The target is a bacterial DUF6891 domain-containing protein.

Target sequence: MNDTDKYILDTIRTYVWSDFYDASDVLQVIDDILEDKADEAMLRSAVAPEFEKKAIAEASWPNETDCDRLDRAFDQLNENGIIALQNAGYTMSDGLSDVGEELQQRGRANAKGYCFYHGQDLERAVSGGGLMIAFGDLDDDKTAKTKIGSLVRDVFESHGFSTEWNGDPETRIGIPNIEWKRRKSR

Starting minibinder sequence: MKTVLELLKENGVDASAEEIKAYFKYDPDYKELFKAIDSGSSADVSAAKLRRYKKAFKLAEARK

Structure prediction before any mutation:
């Protein structure tokens, strides 16, 4: 197995266990990142068994996982005037663009700030490296941005997460101890 | 020596320097990529880094 195969196989596993992607989505990811020296047949054949492994593992998980608490924290933020997005694109630029689109749909009067994590953050979290949350205000005001950060941190802590943040509006809020156990179709 | 942008294009990243920089503008993990693009040097771009940049760009494009 060459390094290209290992890299793509690791991506397949991460995307399956993330629970944001079904089998057709993961096959599309293979198409998007495939290289000439990759063993395409082997990589495609790995998808279904990995979903089966995850399905078996789900039976052993507690009724409420960290991902269930995360969903509720994001729901609470959205109910309280924060545009809060999970798996928003793949980069910071994508996440900010998604916030902007959501702001247009909701109307600026109905939001005071945003938070999100994007696909690279998701990959890190699934791999056990913790989750990073971006946040901000809508007027590019440093004091308002810091207040949004404090609100977002406090909501995650109220749902049982330990957070890491130095209070600097130019940094992101870390959730270092999250276990990524997300059940299909909840 | 090929530039990092030339290496990216050979690896299927069909985007201008401007488009690549726009995709990663706010991501501090990509500052080295911007420096490599600006210098025209690929000396510090390993195969592993190139694969990571390709993946990120392809997946960012695919969500559109």
């Amino acid at each position: 197995m060459n390094d290209t195969d290992k890299y793509i196989l690791d991506t397949i596993r991460t995307y399956v266990w993330s629970d944001f992607y079904d089998a057709s989505d993961v096959l599309q990811v293979i198409d998007d990142i495939l290289e000439d020296k990759a063993d395409e047949a082997m990589l495609r054949s790995a998808v279904a068994p990995e979903f089966e492994k995850k399905a078996i593992a789900e039976a052993s998980w507690p009724n409420e996982t960290d991902c269930d608490r995360l969903d509720r924290a994001f729901d609470q933020l959205n109910e309280n005037g924060i545009i809060a997005l999970q798996n928003a694109g793949y980069t910071m630029s994508d996440g900010l663009s998604d916030v902007g689109e959501e702001l247009q749909q909701r109307g600026r009067a109905n939001a005071k700030g945003y938070c999100f994590y994007h696909g690279q953050d998701l990959e890190r979290a699934v791999s056990g490296g913790g989750l990073m949350i971006a946040f901000g205000d809508l007027d590019d005001d440093k004091t308002a941005k810091t207040k949004i950060g404090s609100l977002v941190r406090d909501v995650f802590e109220s749902h049982g997460f330990s957070t890491e943040w130095n209070g600097d509006p130019e940094t992101r809020i870390g959730i270092p101890n999250i276990e990524w156990k997300r059940r299909k179709s909840r | 020596m090929k530039t990092v942008l030339e290496l990216l294009k050979e690896n299927g990243v069909d985007a201008s320097a401007e488009e690549i920089k726009a995709y990663f503008k706010y991501d501090p993990d990509y500052k080295e990529l911007f420096k490599a693009i600006d210098s025209g040097s690929s000396a510090d771009v390993s195969a592993a880094k190139l694969r990571r940049y390709k993946k990120a760009f392809k997946l960012a494009e695919a969500r559109k």

Every structure and outcome described here is a computational prediction, and none comes from an assay.

True or false: R52W, in helix 4 of the starting design, makes it a weaker binder.

Result: True, predicted binding is far weaker. The binder's Arg52 only grazes target Tyr7, yet with tryptophan there the mutant has no reliable placement on the target. The bulky ring may not fit, or the positive charge may matter. The starting design remains the current lead.

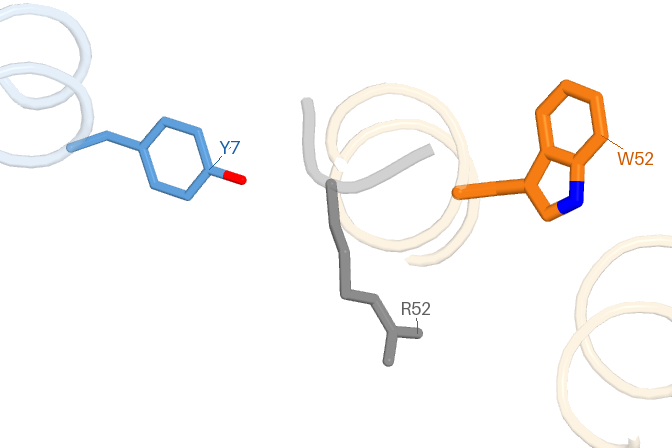
R52W is laid onto the earlier design's pose near target Tyr7, with the old side chain gray, the new one orange and target residues blue. These views use one predicted model apiece and draw its polar contacts as dashes; the text goes by what most predictions agree on, which may be fewer bonds.

In which direction does K58Q, in helix 4, push binding?

Result: Nowhere; predicted binding stays about level. The binder's Lys58 just brushes target Asp32, while glutamine hydrogen-bonds to that residue's backbone. The new bond may merely offset the loss of a positive charge near an acidic residue. The substitution is not kept.

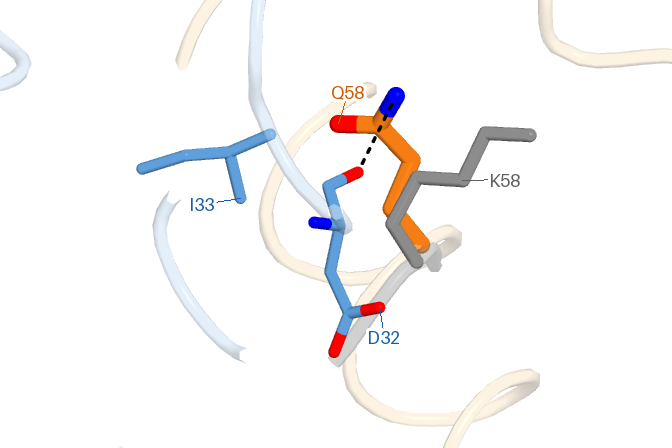
K58Q is shown with target Asp32 and Ile33.

Does A62R, near the end of helix 4, cost us anything in binding?

Result: No, it gains predicted binding and becomes the current lead. The binder's Ala62 hardly reaches target Asp32. Arginine is long enough to form a salt bridge with it and to lie against target Gln28, which probably explains the gain. Binder Lys54 also picks up contacts with target Ile33 and Leu34, although binder Leu59 loses its packing on Ile33.

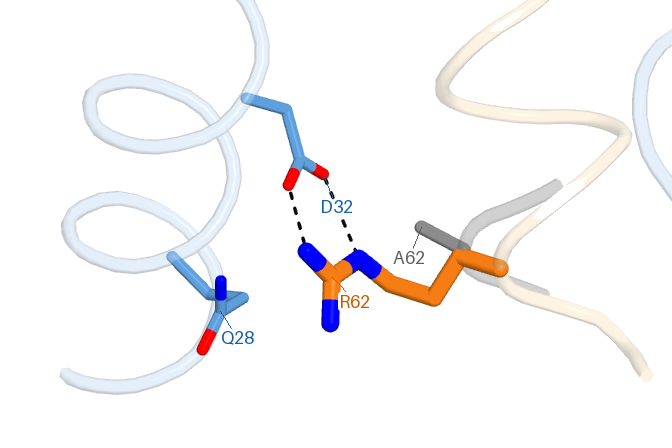
A62R is shown with target Gln28 and Asp32.

True or false: L59I, in helix 4, weakens binding.

Result: False, the mutant is predicted to bind more strongly and is the new lead. Leucine and isoleucine both rest against target Tyr90, a ring that suits a hydrophobic partner, and binder Lys55 actually loses contact with target Tyr7 and Thr11. The contacts do not explain the improvement.

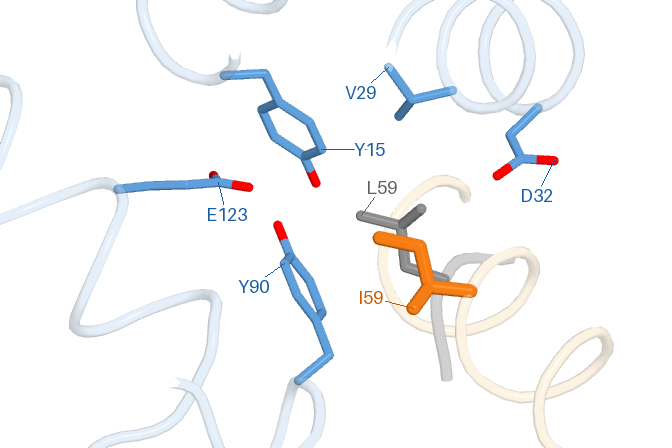
L59I is shown among target Tyr15, Val29, Asp32, Tyr90 and Glu123.

Which way does Y26E/A56L/I59V move binding?

Result: Downward in the prediction, so the current lead stands. In the binder's loop, Tyr26 packs against target Leu96, whereas Glu26 lies against target Met92 and forms a salt bridge with target Arg172. In helix 4, Leu56 adds target Gln120 to alanine's contact with Tyr90, and Val59 still touches Tyr90. However, the binder shifts position, separating its Phe24 from target Thr91 and its Asp27 from target Met92. The new contacts may come at the expense of the overall fit, but no single substitution can be blamed.

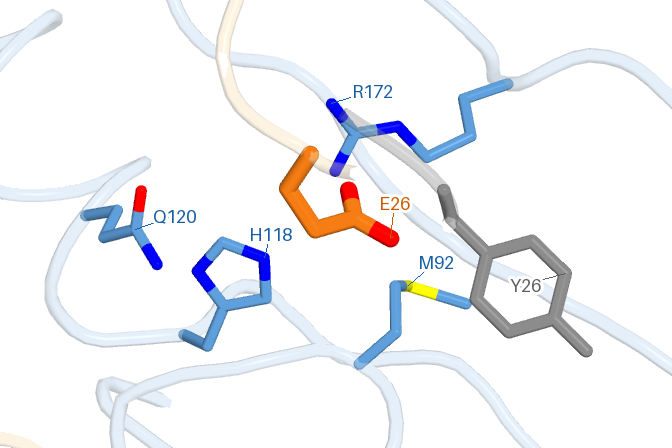
Y26E is shown with target Met92, His118, Gln120 and Arg172, with the old binder laid onto the new pose.

Is there a binding cost to K55D/R63M, both in helix 4?

Result: No, predicted binding improves, and this mutant becomes the current lead. Binder Lys55 has a salt bridge with target Glu123; Asp55 instead hydrogen-bonds to and packs against target Tyr7, while keeping contact with Ile33. Binder Arg63 gives up salt bridges with target Asp94 and Asp98, and the flexible, nonpolar Met63 settles against target Tyr21 and Tyr90. Binder Ile59 now also reaches target Asp32 and Ile33, and binder Lys54 pairs with target Glu35. Closer packing appears to outweigh the lost charge pairs, though the credit cannot be split between the substitutions.

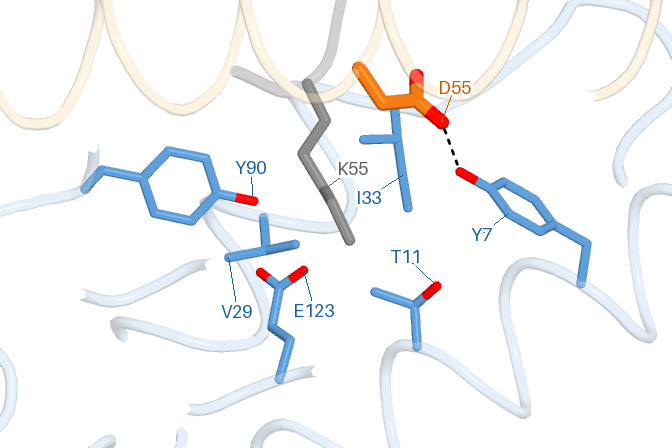
K55D is shown with target Tyr7, Thr11, Val29, Ile33, Tyr90 and Glu123.

True or false: A56Q, in helix 4, makes the design a weaker binder.

Result: True, it is predicted to be weaker and is dropped. Binder Ala56 sits at the edge of contact with target Tyr90 and Gln120. Glutamine hydrogen-bonds to Gln120, but binder Asp27 loses its hydrogen bond to target His118. A longer side chain here may disturb how the loop sits on the target.

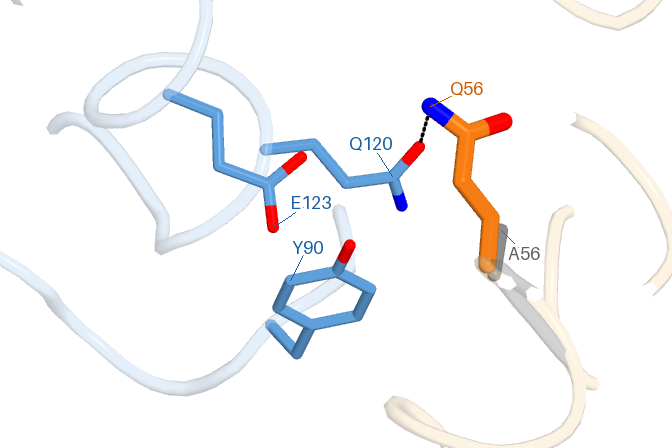
A56Q is shown with target Tyr90, Gln120 and Glu123.

In which direction does R51K/A56V, in helix 4, push binding?

Result: Sharply downward in the model, leaving the lead unchanged. Binder Arg51 hydrogen-bonds to target Thr4, lies against Tyr7 and forms a salt bridge with Glu35. Lysine keeps the latter contacts but trades Thr4 for the backbone of target Ile33. Binder Val56 presses on target Tyr90 and Gln120, and the bond between binder Asp27 and target His118 disappears again. Either losing arginine's broad hydrogen-bonding tip or crowding position 56 could be responsible.

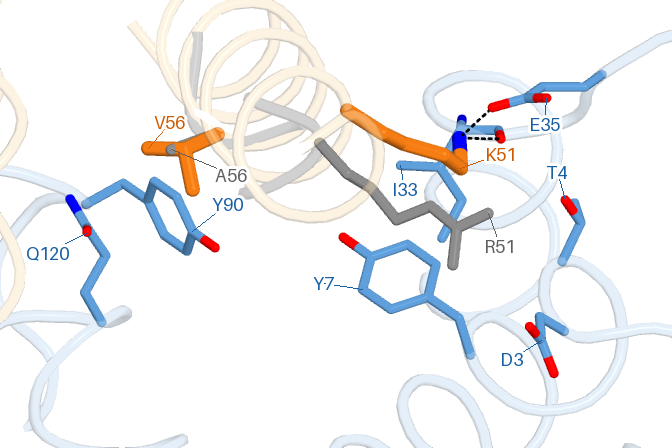
R51K/A56V is shown with target residues including Thr4, Tyr7, Glu35, Tyr90 and Gln120.

Does R51E/A56I, at the same positions, cost us anything?

Result: Yes, much of the predicted binding is lost, and the mutant is discarded. No trustworthy bound arrangement emerges, so the explanation is only an inference. Binder Glu51 would put a negative charge beside target Glu35, where arginine supplies a positive one, and binder Ile56 would add bulk next to target Tyr90 and Gln120.

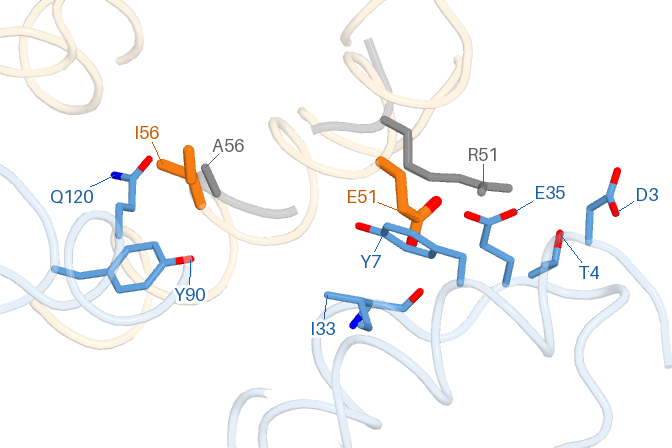
R51E/A56I is laid onto the earlier design's pose, near target residues including Thr4, Tyr7, Glu35, Tyr90 and Gln120.

True or false: F24Y/D27G/Y30F, in helix 2 and the following loop, weakens binding.

Result: True, predicted binding falls a long way, and the current lead stays. Binder Phe24 packs against target Thr91, but Tyr24 meets target Gln120 instead. Binder Gly27 has no side chain to replace aspartate's contacts with target Met92 and His118. Binder Phe30 lacks the hydroxyl that lets tyrosine hydrogen-bond to Gln120, and scarcely touches it. Binder Tyr26 also leaves target Leu96, and binder Asp29 loses its salt bridge with target Arg124. Together, the substitutions seem to loosen the whole loop.

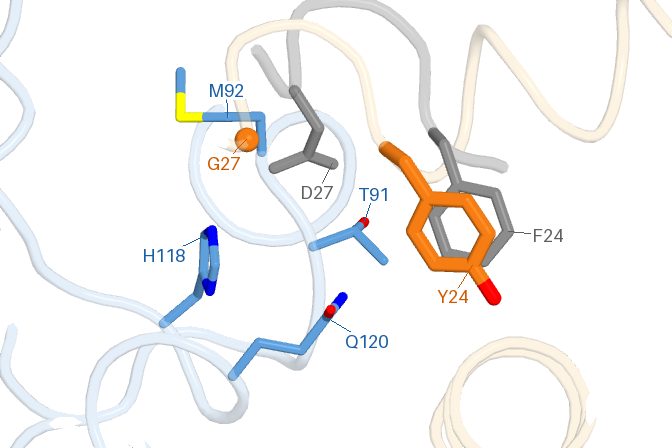
D27G and F24Y are shown with target Thr91, Met92, His118 and Gln120.

Which way does E61R, in helix 4, move binding?

Result: Neither way; predicted binding barely shifts, and the substitution is not kept. Neither glutamate nor arginine makes lasting contact with the target from this position, which probably explains why reversing the charge matters so little.

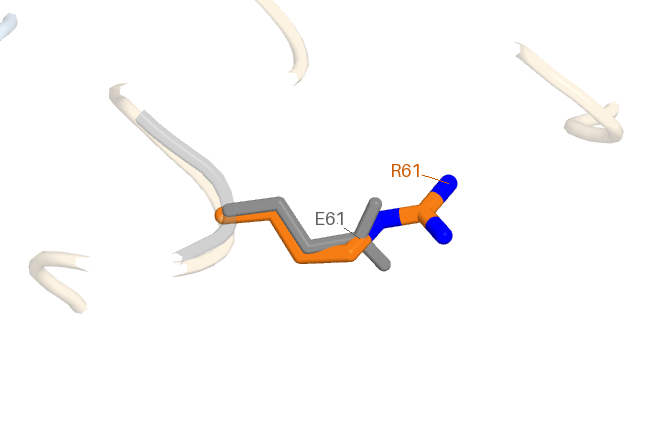
E61R is shown with no target residue close enough to be drawn.

Do we pay for Y23I/Y26F/K58R in binding?

Result: No, binding is predicted to strengthen, and all three substitutions enter the current lead. In helix 2, binder Ile23 loses the backbone hydrogen bond that Tyr23 makes to target Thr91 and only skims the surface. In the loop, Phe26 keeps a hydrophobic contact with target Leu96 but lets go of Met92. In helix 4, Arg58 packs against target Asp32 as lysine does, and adds hydrogen bonds to the backbone of Asp31 and Asp32. Those bonds are a plausible source of the gain, but K58R is not tested alone.

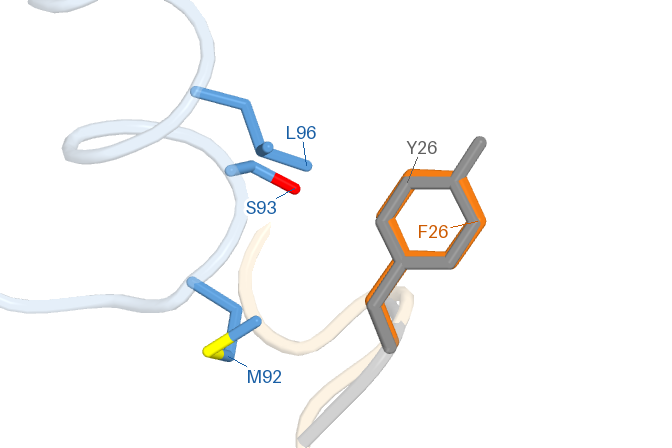
Y26F is shown with target Met92, Ser93 and Leu96.

True or false: F26W/I59Y/M63K gives a weaker binder.

Result: True, it is far weaker in the prediction and is set aside. Binder Trp26 only brushes target Leu96, where phenylalanine packs. Binder Tyr59 keeps target Tyr90 and reaches Asp94, but loses isoleucine's contacts with Asp32 and Ile33. Binder Lys63 trades methionine's packing against the target tyrosines for a salt bridge with Asp94. The binder moves, pulling its Arg51 away from target Thr4 and Glu35 and bringing its Asp29 near the like-charged target Asp121. The larger rings may not fit the original arrangement.

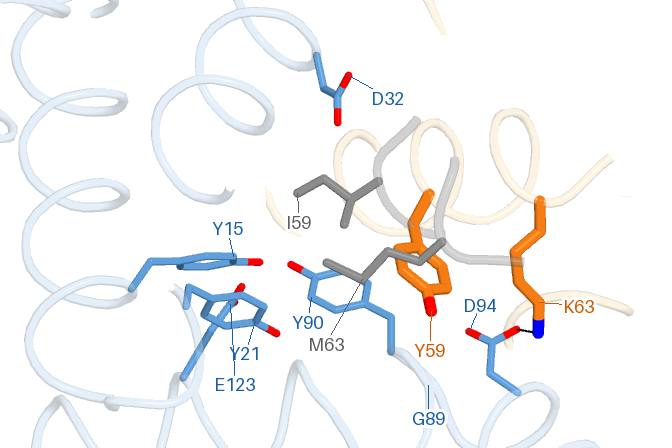
I59Y and M63K are shown with target residues including Tyr21, Asp32, Tyr90 and Asp94.

In which direction does A56E, in helix 4, push binding?

Result: Steeply downward, as modelled, so the lead is unchanged. Like alanine, binder Glu56 makes only glancing contact with target Tyr90 and Gln120, so the contacts do not account for the drop. One possibility is that this spot accommodates longer side chains poorly, especially a charged one with no partner.

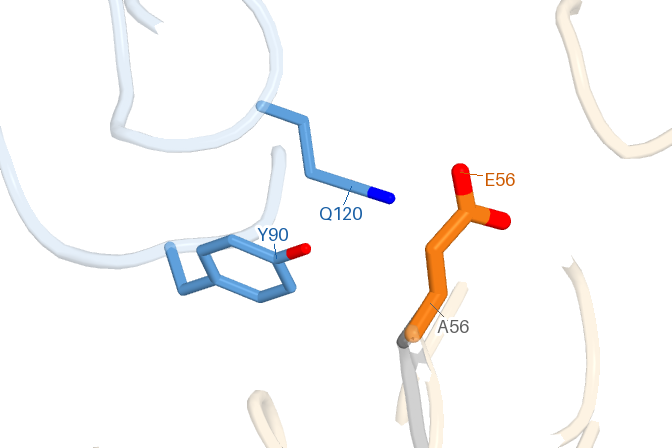
A56E is shown with target Tyr90 and Gln120.

Does F24Q/K54V/M63F cost us anything in binding?

Result: Yes, the predicted loss is large, and the mutant is not carried forward. It has no dependable docked position. Binder Gln24 removes the ring that rests on target Thr91, and binder Val54 cannot form lysine's salt bridge with target Glu35. Binder Phe63 puts a rigid ring where methionine adapts to target Tyr21 and Tyr90. Any of these could contribute.

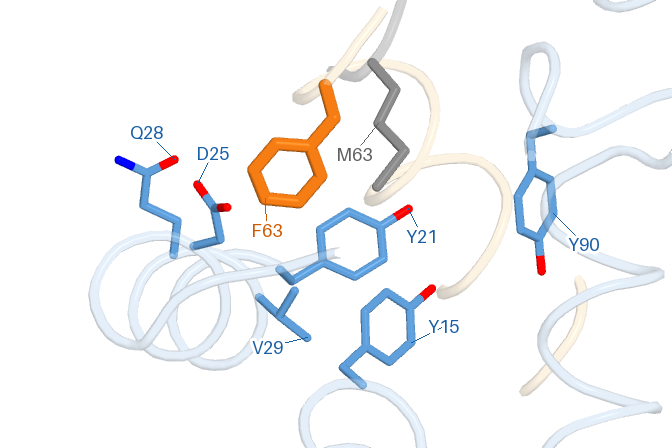
M63F is shown with target residues including Tyr21, Val29 and Tyr90.

True or false: F24Y/K54L/A56H weakens binding.

Result: True, binding is expected to be much weaker, and the current lead holds. The way this mutant sits on the target is also uncertain. Binder Tyr24 adds a hydroxyl to the ring beside target Thr91, Leu54 removes the charge facing target Glu35, and His56 brings a ring close to target Tyr90 and Gln120. Their effects cannot be separated, although the outcome fits the pattern of losses whenever binder Ala56 is enlarged.

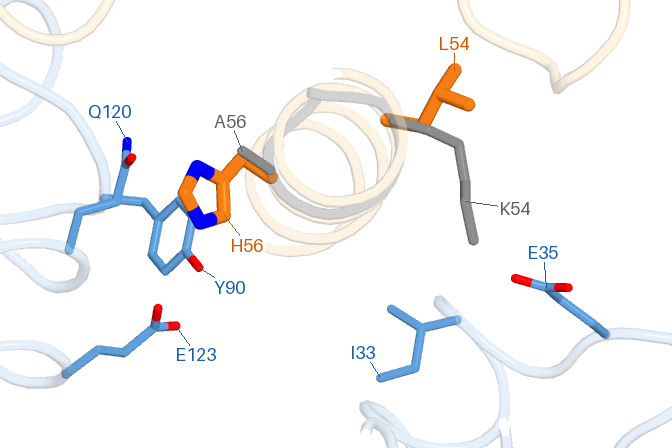
A56H and K54L are shown with target Ile33, Glu35, Tyr90, Gln120 and Glu123.

Which way does R51H/M63T, in helix 4, move binding?

Result: Far downward in the prediction, and the mutant is dropped. Binder His51 still touches target Tyr7, but loses Thr4 and replaces arginine's salt bridge to Glu35 with a hydrogen bond. Binder Thr63 packs against target Gly89 and Tyr90 but no longer reaches Tyr21. Binder Ile59 and Arg62 also lose packing on target Asp32 and a hydrogen bond to Gln28, respectively. The shorter side chains probably loosen the helix's hold at both sites.

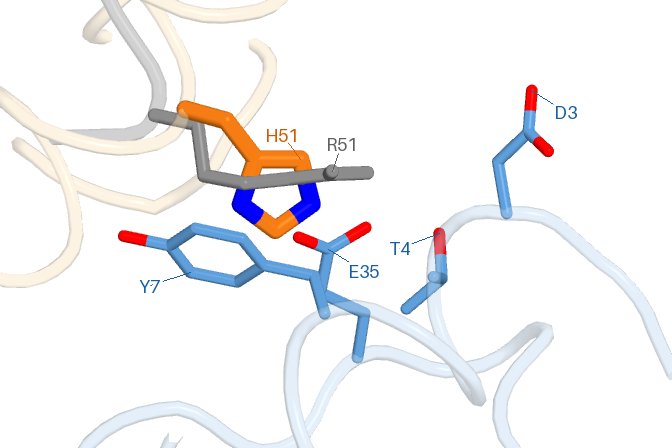
R51H is shown with target Asp3, Thr4, Tyr7 and Glu35.

The best design overall carries Y23I/Y26F/K55D/K58R/L59I/A62R/R63M. It is predicted to bind far better than the starting design, and its interface is modelled with confidence.

Final sequence: MKTVLELLKENGVDASAEEIKAIFKFDPDYKELFKAIDSGSSADVSAAKLRRYKDAFRIAERMK

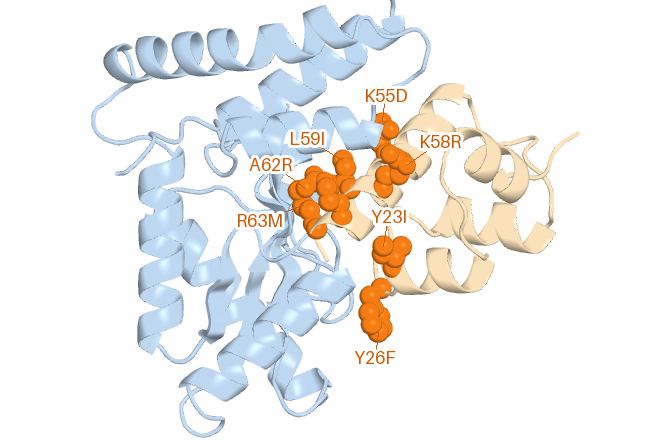
The final complex is shown with the target in pale blue, the binder in pale orange and the side chains that differ from the start as orange spheres.

The predictions favor a binder whose helix 4 presents long, positive side chains to the target's acidic stretch. Binder Arg51 and Lys54 pair with target Glu35, Arg58 bonds to the backbone of target Asp31 and Asp32, and Arg62 engages target Gln28 and Asp32. Between and beside them, binder Asp55 hydrogen-bonds to target Tyr7, and the moderately sized, hydrophobic Ile59 and Met63 cover target Ile33, Tyr90 and Tyr21.

In helix 2 and the loop, the predictions favor binder Phe24 against target Thr91 and Phe26 against Leu96. The binder's polar Asp27, Asp29 and Tyr30 meet target Met92, Arg124 and Gln120, respectively. Many of these preferences come from combined substitutions, so they are less certain than the individual gains from Arg62 and Ile59.

The predictions argue against tryptophan at binder position 52 and against anything larger than alanine at 56. Mutants that replace Arg51, remove the charge at 54, strip the loop's polar groups or put bulkier rings at 26 and 59 also fare poorly, though always alongside other changes. A new hydrogen bond or salt bridge is not enough by itself, and the favored designs add contacts while preserving the fit of both helix and loop.